# An antibody Fv against a Psychroflexus YceI-like protein

Target sequence: MTIGLALQAQEKFNFTNHKILIEGTSNIHDWEMEVEEADGFIEMKMENDKLNISNISLTIPIKSMKSGKGKMDSNTYEALKEEKNPNITFSFLEATQLEKTGNFTYTANLKGNLSIAGNTQVVSIPVEIDNNQTSLVANYTITMTDFGVDPPTAMFGTIKTGDAVNINFNLNYNKQ

Starting Fv: VH: QVQLQQPGTDLVKPGASVKLSCKASGYPVTISVLHWVKQRPGQGLEWIGNIFISDGDTNQNEKFKNKATLTVDKSSSTAYMHLSSLTSEDSAVYYCAINTIRNMYWGQGTTLTVSS VL: DIVMTQSQKFMSTSVGDRVSVTCKASQNIGSNLAWYQQKPGQSPKALIYSASSRVSGVPDRFTGSGSGTDFTLTISDVQSEDLTEYFCEQDYTLPLTFGGGTKLEIK

Computed backbone of the complex, before any changes:
């Protein structure tokens, strides 16, 4: 007598709601920009009470990044070489250290290709997933010079931007 | 949310040195600039300088350039201010602070007393 | 260095009143001004950033206004806990500089 395993097909969930903050500092104070547009998805399935993540994609148009100050925004777009590289992208490679932490909650490291300003780095982003709230949450710190981006400086007025930047992700997903 | 932890008091003799600490936590404080501010009794607030927690780069008020030396332990997000050649003029409350633009978070301050 | 001047060291008021604390910068600082409250024996608490934006959790009775060189913190419907000291600070350029403070006292 043979006992078969039932396998669920992977399902695609679009990111339908987002709050993405880009946070940094200067020689005077911290600053932030909010991303107004982001597009992406997560593909995942439940298999024997385990979450399996097969794909994640996220695209952020650089022109959707807003500080509330138009001059800061345009300086940022220039520093990120927006004319030739209009998007920041994350392309999934694998999920590691995927662990269930509660009835609907999981943690994982999302390994993928992060492309900024025409430069790609392999990153591993720790995430928290809550399938009851349908949320994916992460914080990840990058160094602008690792992507060939010189931190902006305003020599007149002596404002000097710090190299470290944190990206705070709060994403919601729905089945497509 | 940022939390800044400072020791409450320190008592030192004139001519000595002291190293004040400020441990930052919460928010991604590793990307922040941390400020030091002096407040003498009956006087206003004076900015001493700041330090980038990520790399230890500093900006310092010229008034304090020969008095205060700022350092940081990045791994613990603990900032230090070394005060040298202490006099009664150095008796004050010393605050650390982080400005996140939407808020300014202050430590509770360390009261330094320089007494012969 | 930018000098921040709070011309009145003390101001008398009553619970329920409206009071305005002023701050003047020695040069144009745009909107790069913050207001702090400090109670005796406590660290400063931020009230207003960017001249007019209220820090989260600060009561609506605190309002910041002004730009350039002349700035005002207005407290409507003064409460007993508001009878303490207020400082302005510019974050336009280094070194950061503070006003001398204004103490609100009961009339």

The target was a lipid/polyisoprenoid-binding YceI-like domain-containing protein from Psychroflexus. The site centred on its S26–H29 loop and the strands on either side, with the neighbouring strand around A164 and N166 also in contact. The heavy chain (HC) supplied most of the starting interface, and the light chain (LC) met the loop at N27 and I28.

Numbering is sequential along each chain, and residues without an HC or LC label belong to the target. All structures and binding outcomes here were computed from predicted complexes, and none was measured. Each variant was built on, and compared with, the best design at that point, called the incumbent.

## Around the target's I28 and H29

The HC H35L variant was predicted to bind the target worse than the starting design. The histidine, in CDR-H1, had hydrogen-bonded to the backbone of I28, whereas leucine made no steady contact with the target. A hydrocarbon side chain cannot satisfy a backbone polar group, which probably explained the loss.

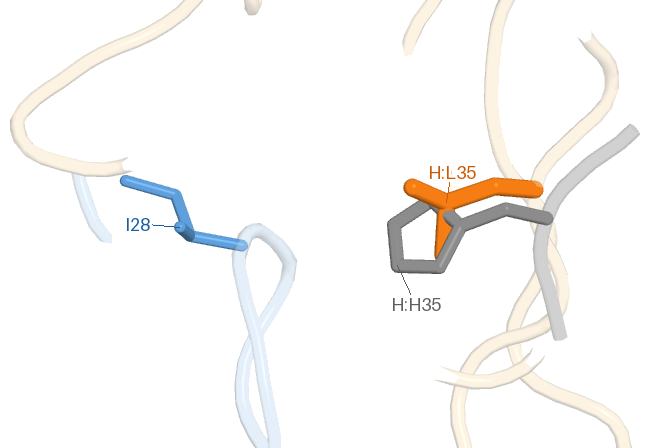
HC H35L beside the target's I28, with the old side chain in gray, the new one in orange and target residues in blue. These views use one predicted model apiece and draw its polar contacts as dashes; only those that persist from model to model count as bonds in the text.

LC D91Y, in CDR-L3, tightened the Fv's predicted hold on the target. The aspartate had only grazed I28 and H29. Tyrosine packed against H29, and the adjacent LC Y92 gained a contact with M155. Trading a small charged group for an uncharged ring may have suited this spot, although the direct contact and the neighbour's gain could not be separated. This variant became the incumbent.

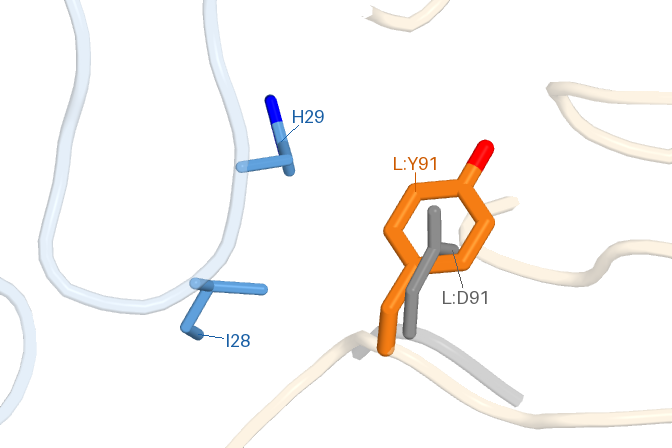
LC D91Y with the target's I28 and H29.

With LC Y91I, the Fv was expected to associate about as readily as the incumbent. Isoleucine gave up the packing on H29 and merely brushed that residue and I28. The contacts did not explain the tie, which suggested that a ring against H29 was not essential. Tyrosine stayed.

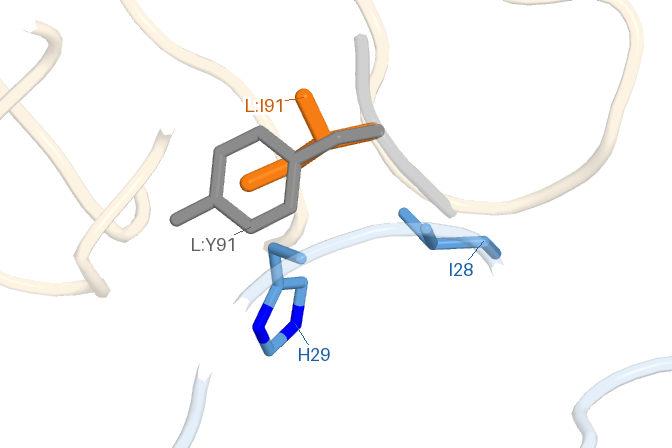
LC Y91I with the target's I28 and H29.

## CDR-H1 and CDR-H2 along T25–D30

The HC N50H variant was computed to bind far worse. The asparagine, in CDR-H2, had hydrogen-bonded to the backbone of N27, and with histidine the complex could not be placed with confidence. Histidine can form hydrogen bonds too, but its larger ring may not have fitted or presented a donor at the same point.

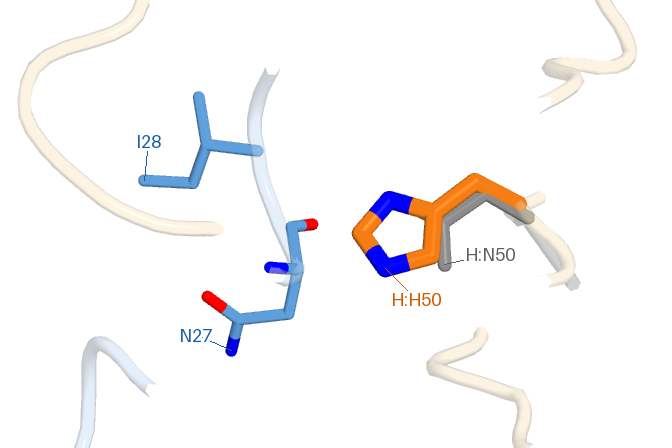
HC N50H laid onto the earlier design's pose, with the target's N27 and I28.

HC V33P left the modelled grip much looser than the incumbent's. The valine, in CDR-H1, had made a backbone hydrogen bond to T25, while the proline variant yielded no reliable binding geometry. Proline lacks an amide hydrogen and restricts the main chain, and either property could have disrupted this pairing.

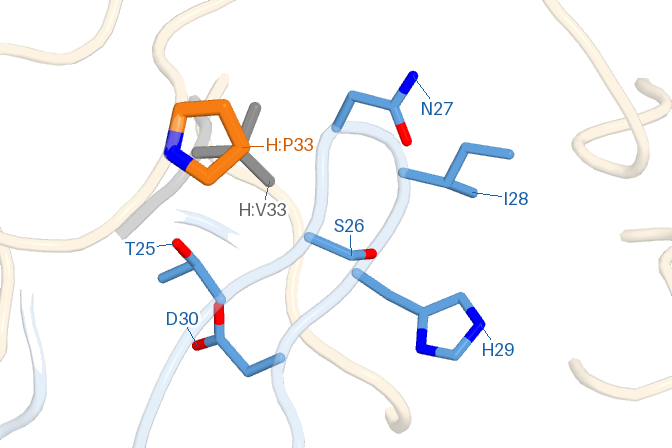
HC V33P with the target's T25 through D30.

Next door, HC S32M was predicted to associate far less readily. The serine hydroxyl had hydrogen-bonded to D30. Methionine is much longer and offers a carboxylate no donor, so both crowding and the lost bond were plausible causes. The variant's pose was too uncertain to distinguish them, and serine was kept.

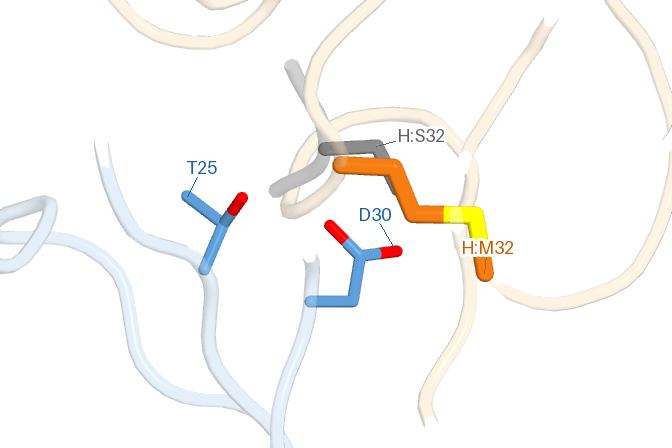
HC S32M laid onto the earlier design's pose, with the target's T25 and D30.

## The CDR3 loops and CDR-H2

The HC R102N variant bound worse in the prediction. The arginine, in CDR-H3, had formed a salt bridge with E32, and asparagine found no lasting partner on the target. The neutral amide presumably could not replace a positive charge facing the glutamate.

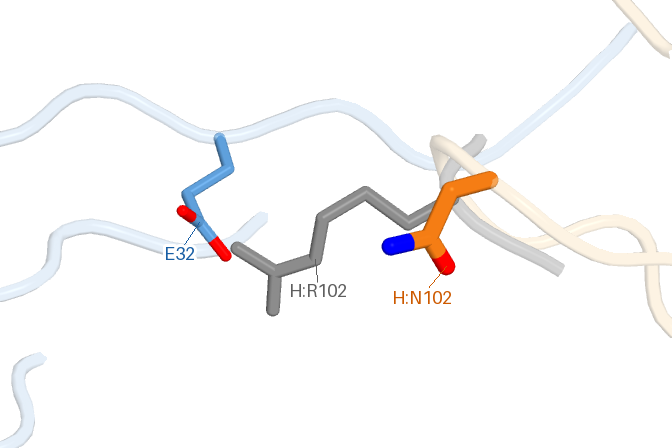
HC R102N with the target's E32.

LC T93Q left the computed hold much as it was. Threonine and glutamine alike made only glancing contact with I28 and M155. This CDR-L3 position seemed to lie at the margin of the interface, where a longer polar side chain added little, and the substitution was not carried forward.

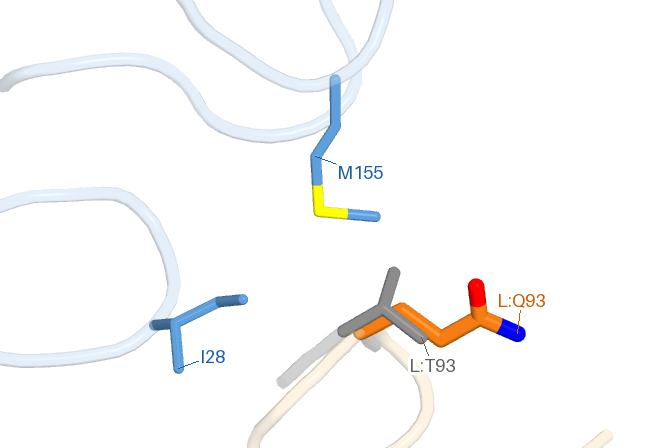
LC T93Q with the target's I28 and M155.

HC F52L was expected to associate more readily than the incumbent. The phenylalanine, in CDR-H2, had packed against T25, S26, N27 and G162, of which leucine kept only T25. However, HC V33 recovered a contact with H29 seen in the starting design and added a backbone hydrogen bond to D30. The smaller side chain may have let CDR-H1 settle more closely against the target, outweighing its own lost packing. The incumbent now carried LC D91Y and HC F52L.

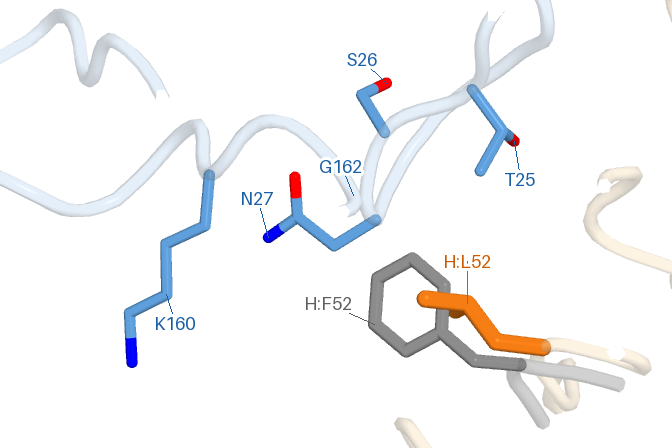
HC F52L with the target's T25, S26, N27, K160 and G162.

The HC N99P variant was modelled as a poorer binder. Like the asparagine, proline at this CDR-H3 position packed on H29 and made a main-chain hydrogen bond with D30. Elsewhere, HC H35 gained packing on I28, while HC I101 paired with the backbone of D30 and packed on W31. These contacts did not account for the decline, though proline may have strained the loop. Asparagine was retained.

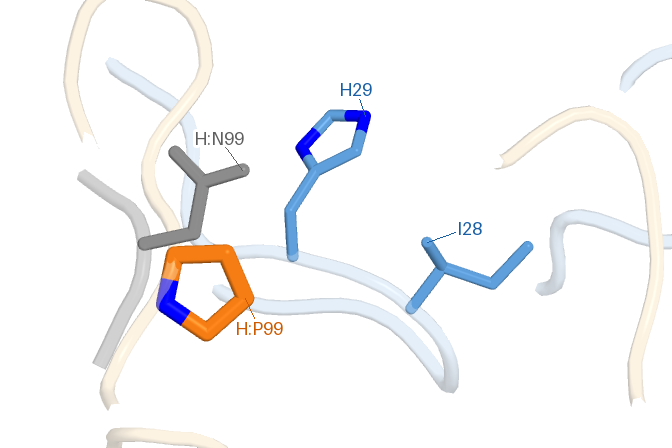
HC N99P with the target's I28 and H29.

## HC position 27 and LC position 91

HC Y27H left the predicted grip essentially unchanged. This CDR-H1 tyrosine had hydrogen-bonded to D30 in the starting design, but in the incumbent it only skimmed E23, G24 and D30. Histidine formed hydrogen bonds to E23, N139 and N166. Such bonds at an exposed edge may do little more than replace those made with water, and tyrosine stayed.

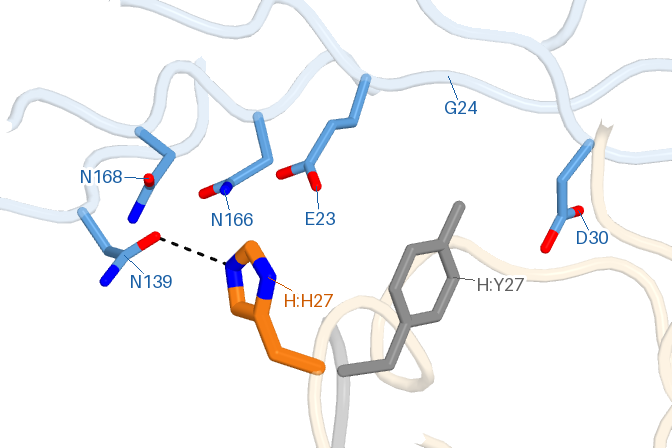
HC Y27H with the target's E23, G24, D30, N139, N166 and N168.

LC Y91L was computed to associate less readily than the incumbent. Leucine lost the packing on H29 and made only slight contact with I28. HC I31 picked up V165 and HC I101 gained a main-chain bond to D30, without offsetting the decline. Since isoleucine had also lost the packing yet tied, that loss alone was not the explanation. Side-chain shape may have mattered, as isoleucine had at least remained near H29.

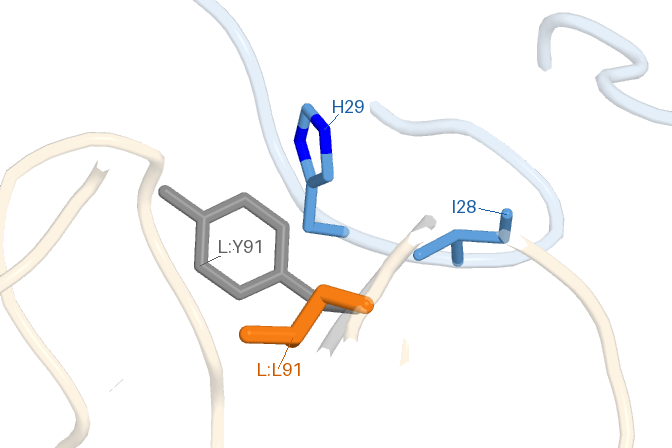
LC Y91L with the target's I28 and H29.

The HC Y27N variant was predicted to bind far worse. Asparagine replaced the tyrosine's faint contacts with a hydrogen bond to N139, and HC T100 came to pack on D30, so the contacts gave no clear reason for so large a drop. Because histidine had been tolerated, one reading was that a ring here helped to support the conformation of CDR-H1.

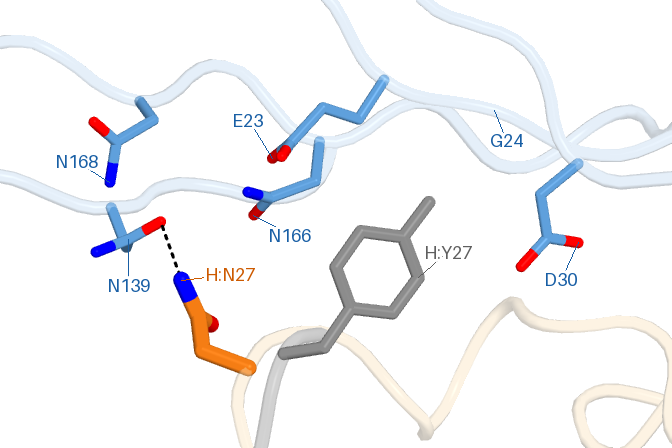
HC Y27N with the target's E23, G24, D30, N139, N166 and N168.

LC Y91K loosened the modelled hold. Like leucine, lysine lost H29 and just reached I28. CDR-H3 gained contacts, with HC T100 packing on D30 and HC I101 both pairing with the D30 backbone and packing on W31. A flexible, charged side chain probably suited this spot poorly, although the leucine result showed that charge was not needed for a decline.

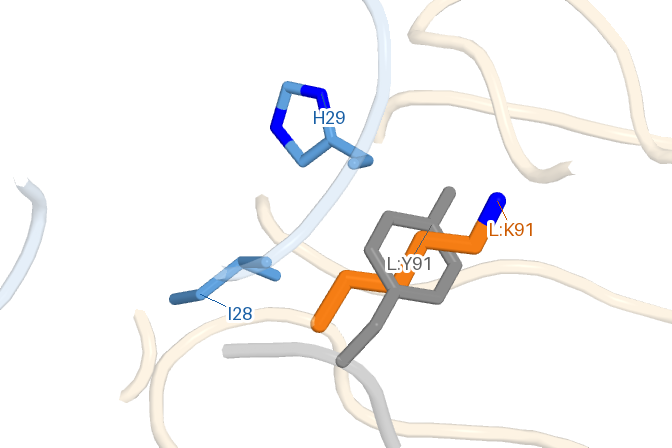
LC Y91K with the target's I28 and H29.

LC Y91F was expected to associate as readily as the incumbent. Phenylalanine packed on H29 just as tyrosine had, which implied that the hydroxyl contributed little. The incumbent kept its tyrosine.

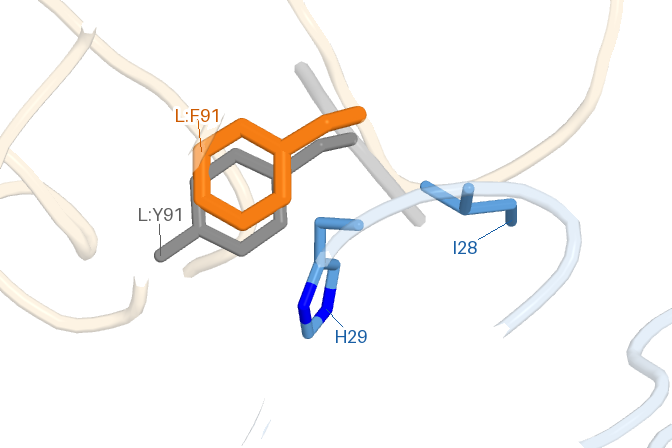
LC Y91F with the target's I28 and H29.

## The strands flanking the site

The HC R102Q variant bound far worse in the prediction. The salt bridge to E32 disappeared, and glutamine made no persistent contact in its place. Both neutral amides had now fallen short of arginine, pointing to a need for its charge and perhaps its reach. The contacts did not show why glutamine cost more than asparagine.

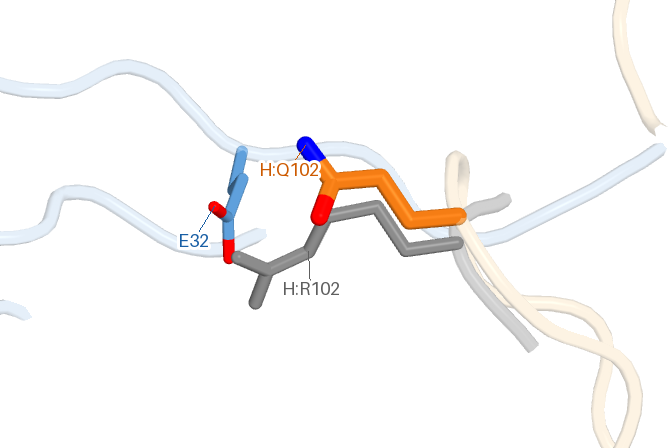
HC R102Q with the target's E32.

HC S54W, in CDR-H2, left the computed hold tighter than the incumbent's. Serine had scarcely reached A164, whereas tryptophan packed across T141, T143 and A164. The methyl groups of these small strand residues probably offered a shallow surface that a broad indole could cover. The substitution was carried forward.

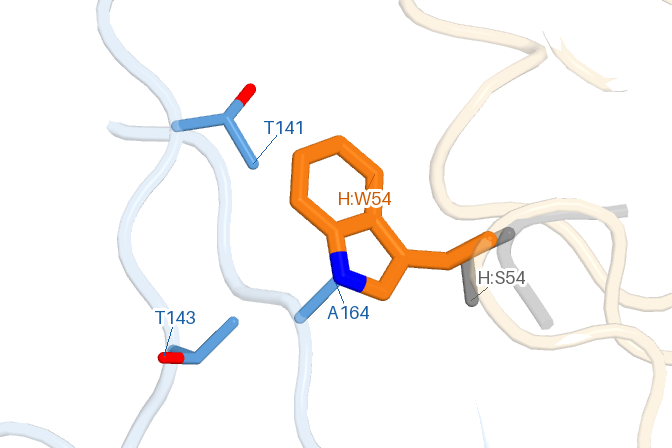
HC S54W with the target's T141, T143 and A164.

## The assembled interface

The best design combined LC D91Y, HC F52L and HC S54W. It was predicted to bind far better than the starting Fv, and its interface was modelled with confidence.

Final Fv: VH: QVQLQQPGTDLVKPGASVKLSCKASGYPVTISVLHWVKQRPGQGLEWIGNILIWDGDTNQNEKFKNKATLTVDKSSSTAYMHLSSLTSEDSAVYYCAINTIRNMYWGQGTTLTVSS VL: DIVMTQSQKFMSTSVGDRVSVTCKASQNIGSNLAWYQQKPGQSPKALIYSASSRVSGVPDRFTGSGSGTDFTLTISDVQSEDLTEYFCEQYYTLPLTFGGGTKLEIK

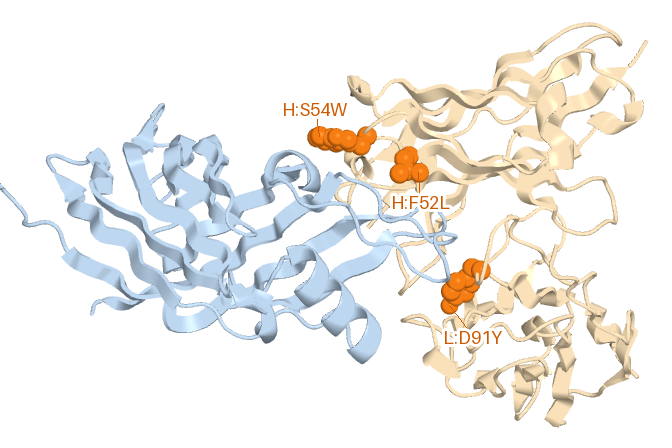
The whole final complex, with the target in pale blue, the Fv in pale orange and side chains that differ from the start as orange spheres.

The predictions favored preserving a polar core along the target's T25–E32 stretch. It called for a small hydrogen-bond donor at HC S32 facing D30, an unhindered backbone at HC V33 to pair with T25 and D30, and HC H35 and HC N50 to bond to the backbones of I28 and N27. HC N99 paired with D30, and HC R102 supplied the positive charge for E32. Most of these positions were tested with a single replacement, so other compatible residues were not ruled out.

Around that core, the modelled interface favored fitted packing: leucine over phenylalanine at HC 52, a broad aromatic at HC 54 over T141, T143 and A164, and tyrosine or phenylalanine at LC 91 against H29, with isoleucine also tolerated. HC 27 appeared to need a ring, while LC 93 accepted either polar residue tried. HC P28, HC I31, HC I101, LC Y92 and LC L94 added packing but were never varied.

The predictions argued against proline at HC 33 or HC 99, leucine at HC 35, added bulk at HC 32 or HC 50, neutral amides at HC 102, asparagine at HC 27, and leucine or a charged residue at LC 91. They also cautioned against judging a substitution by new contacts alone, since several variants gained contacts and were still expected to bind more weakly.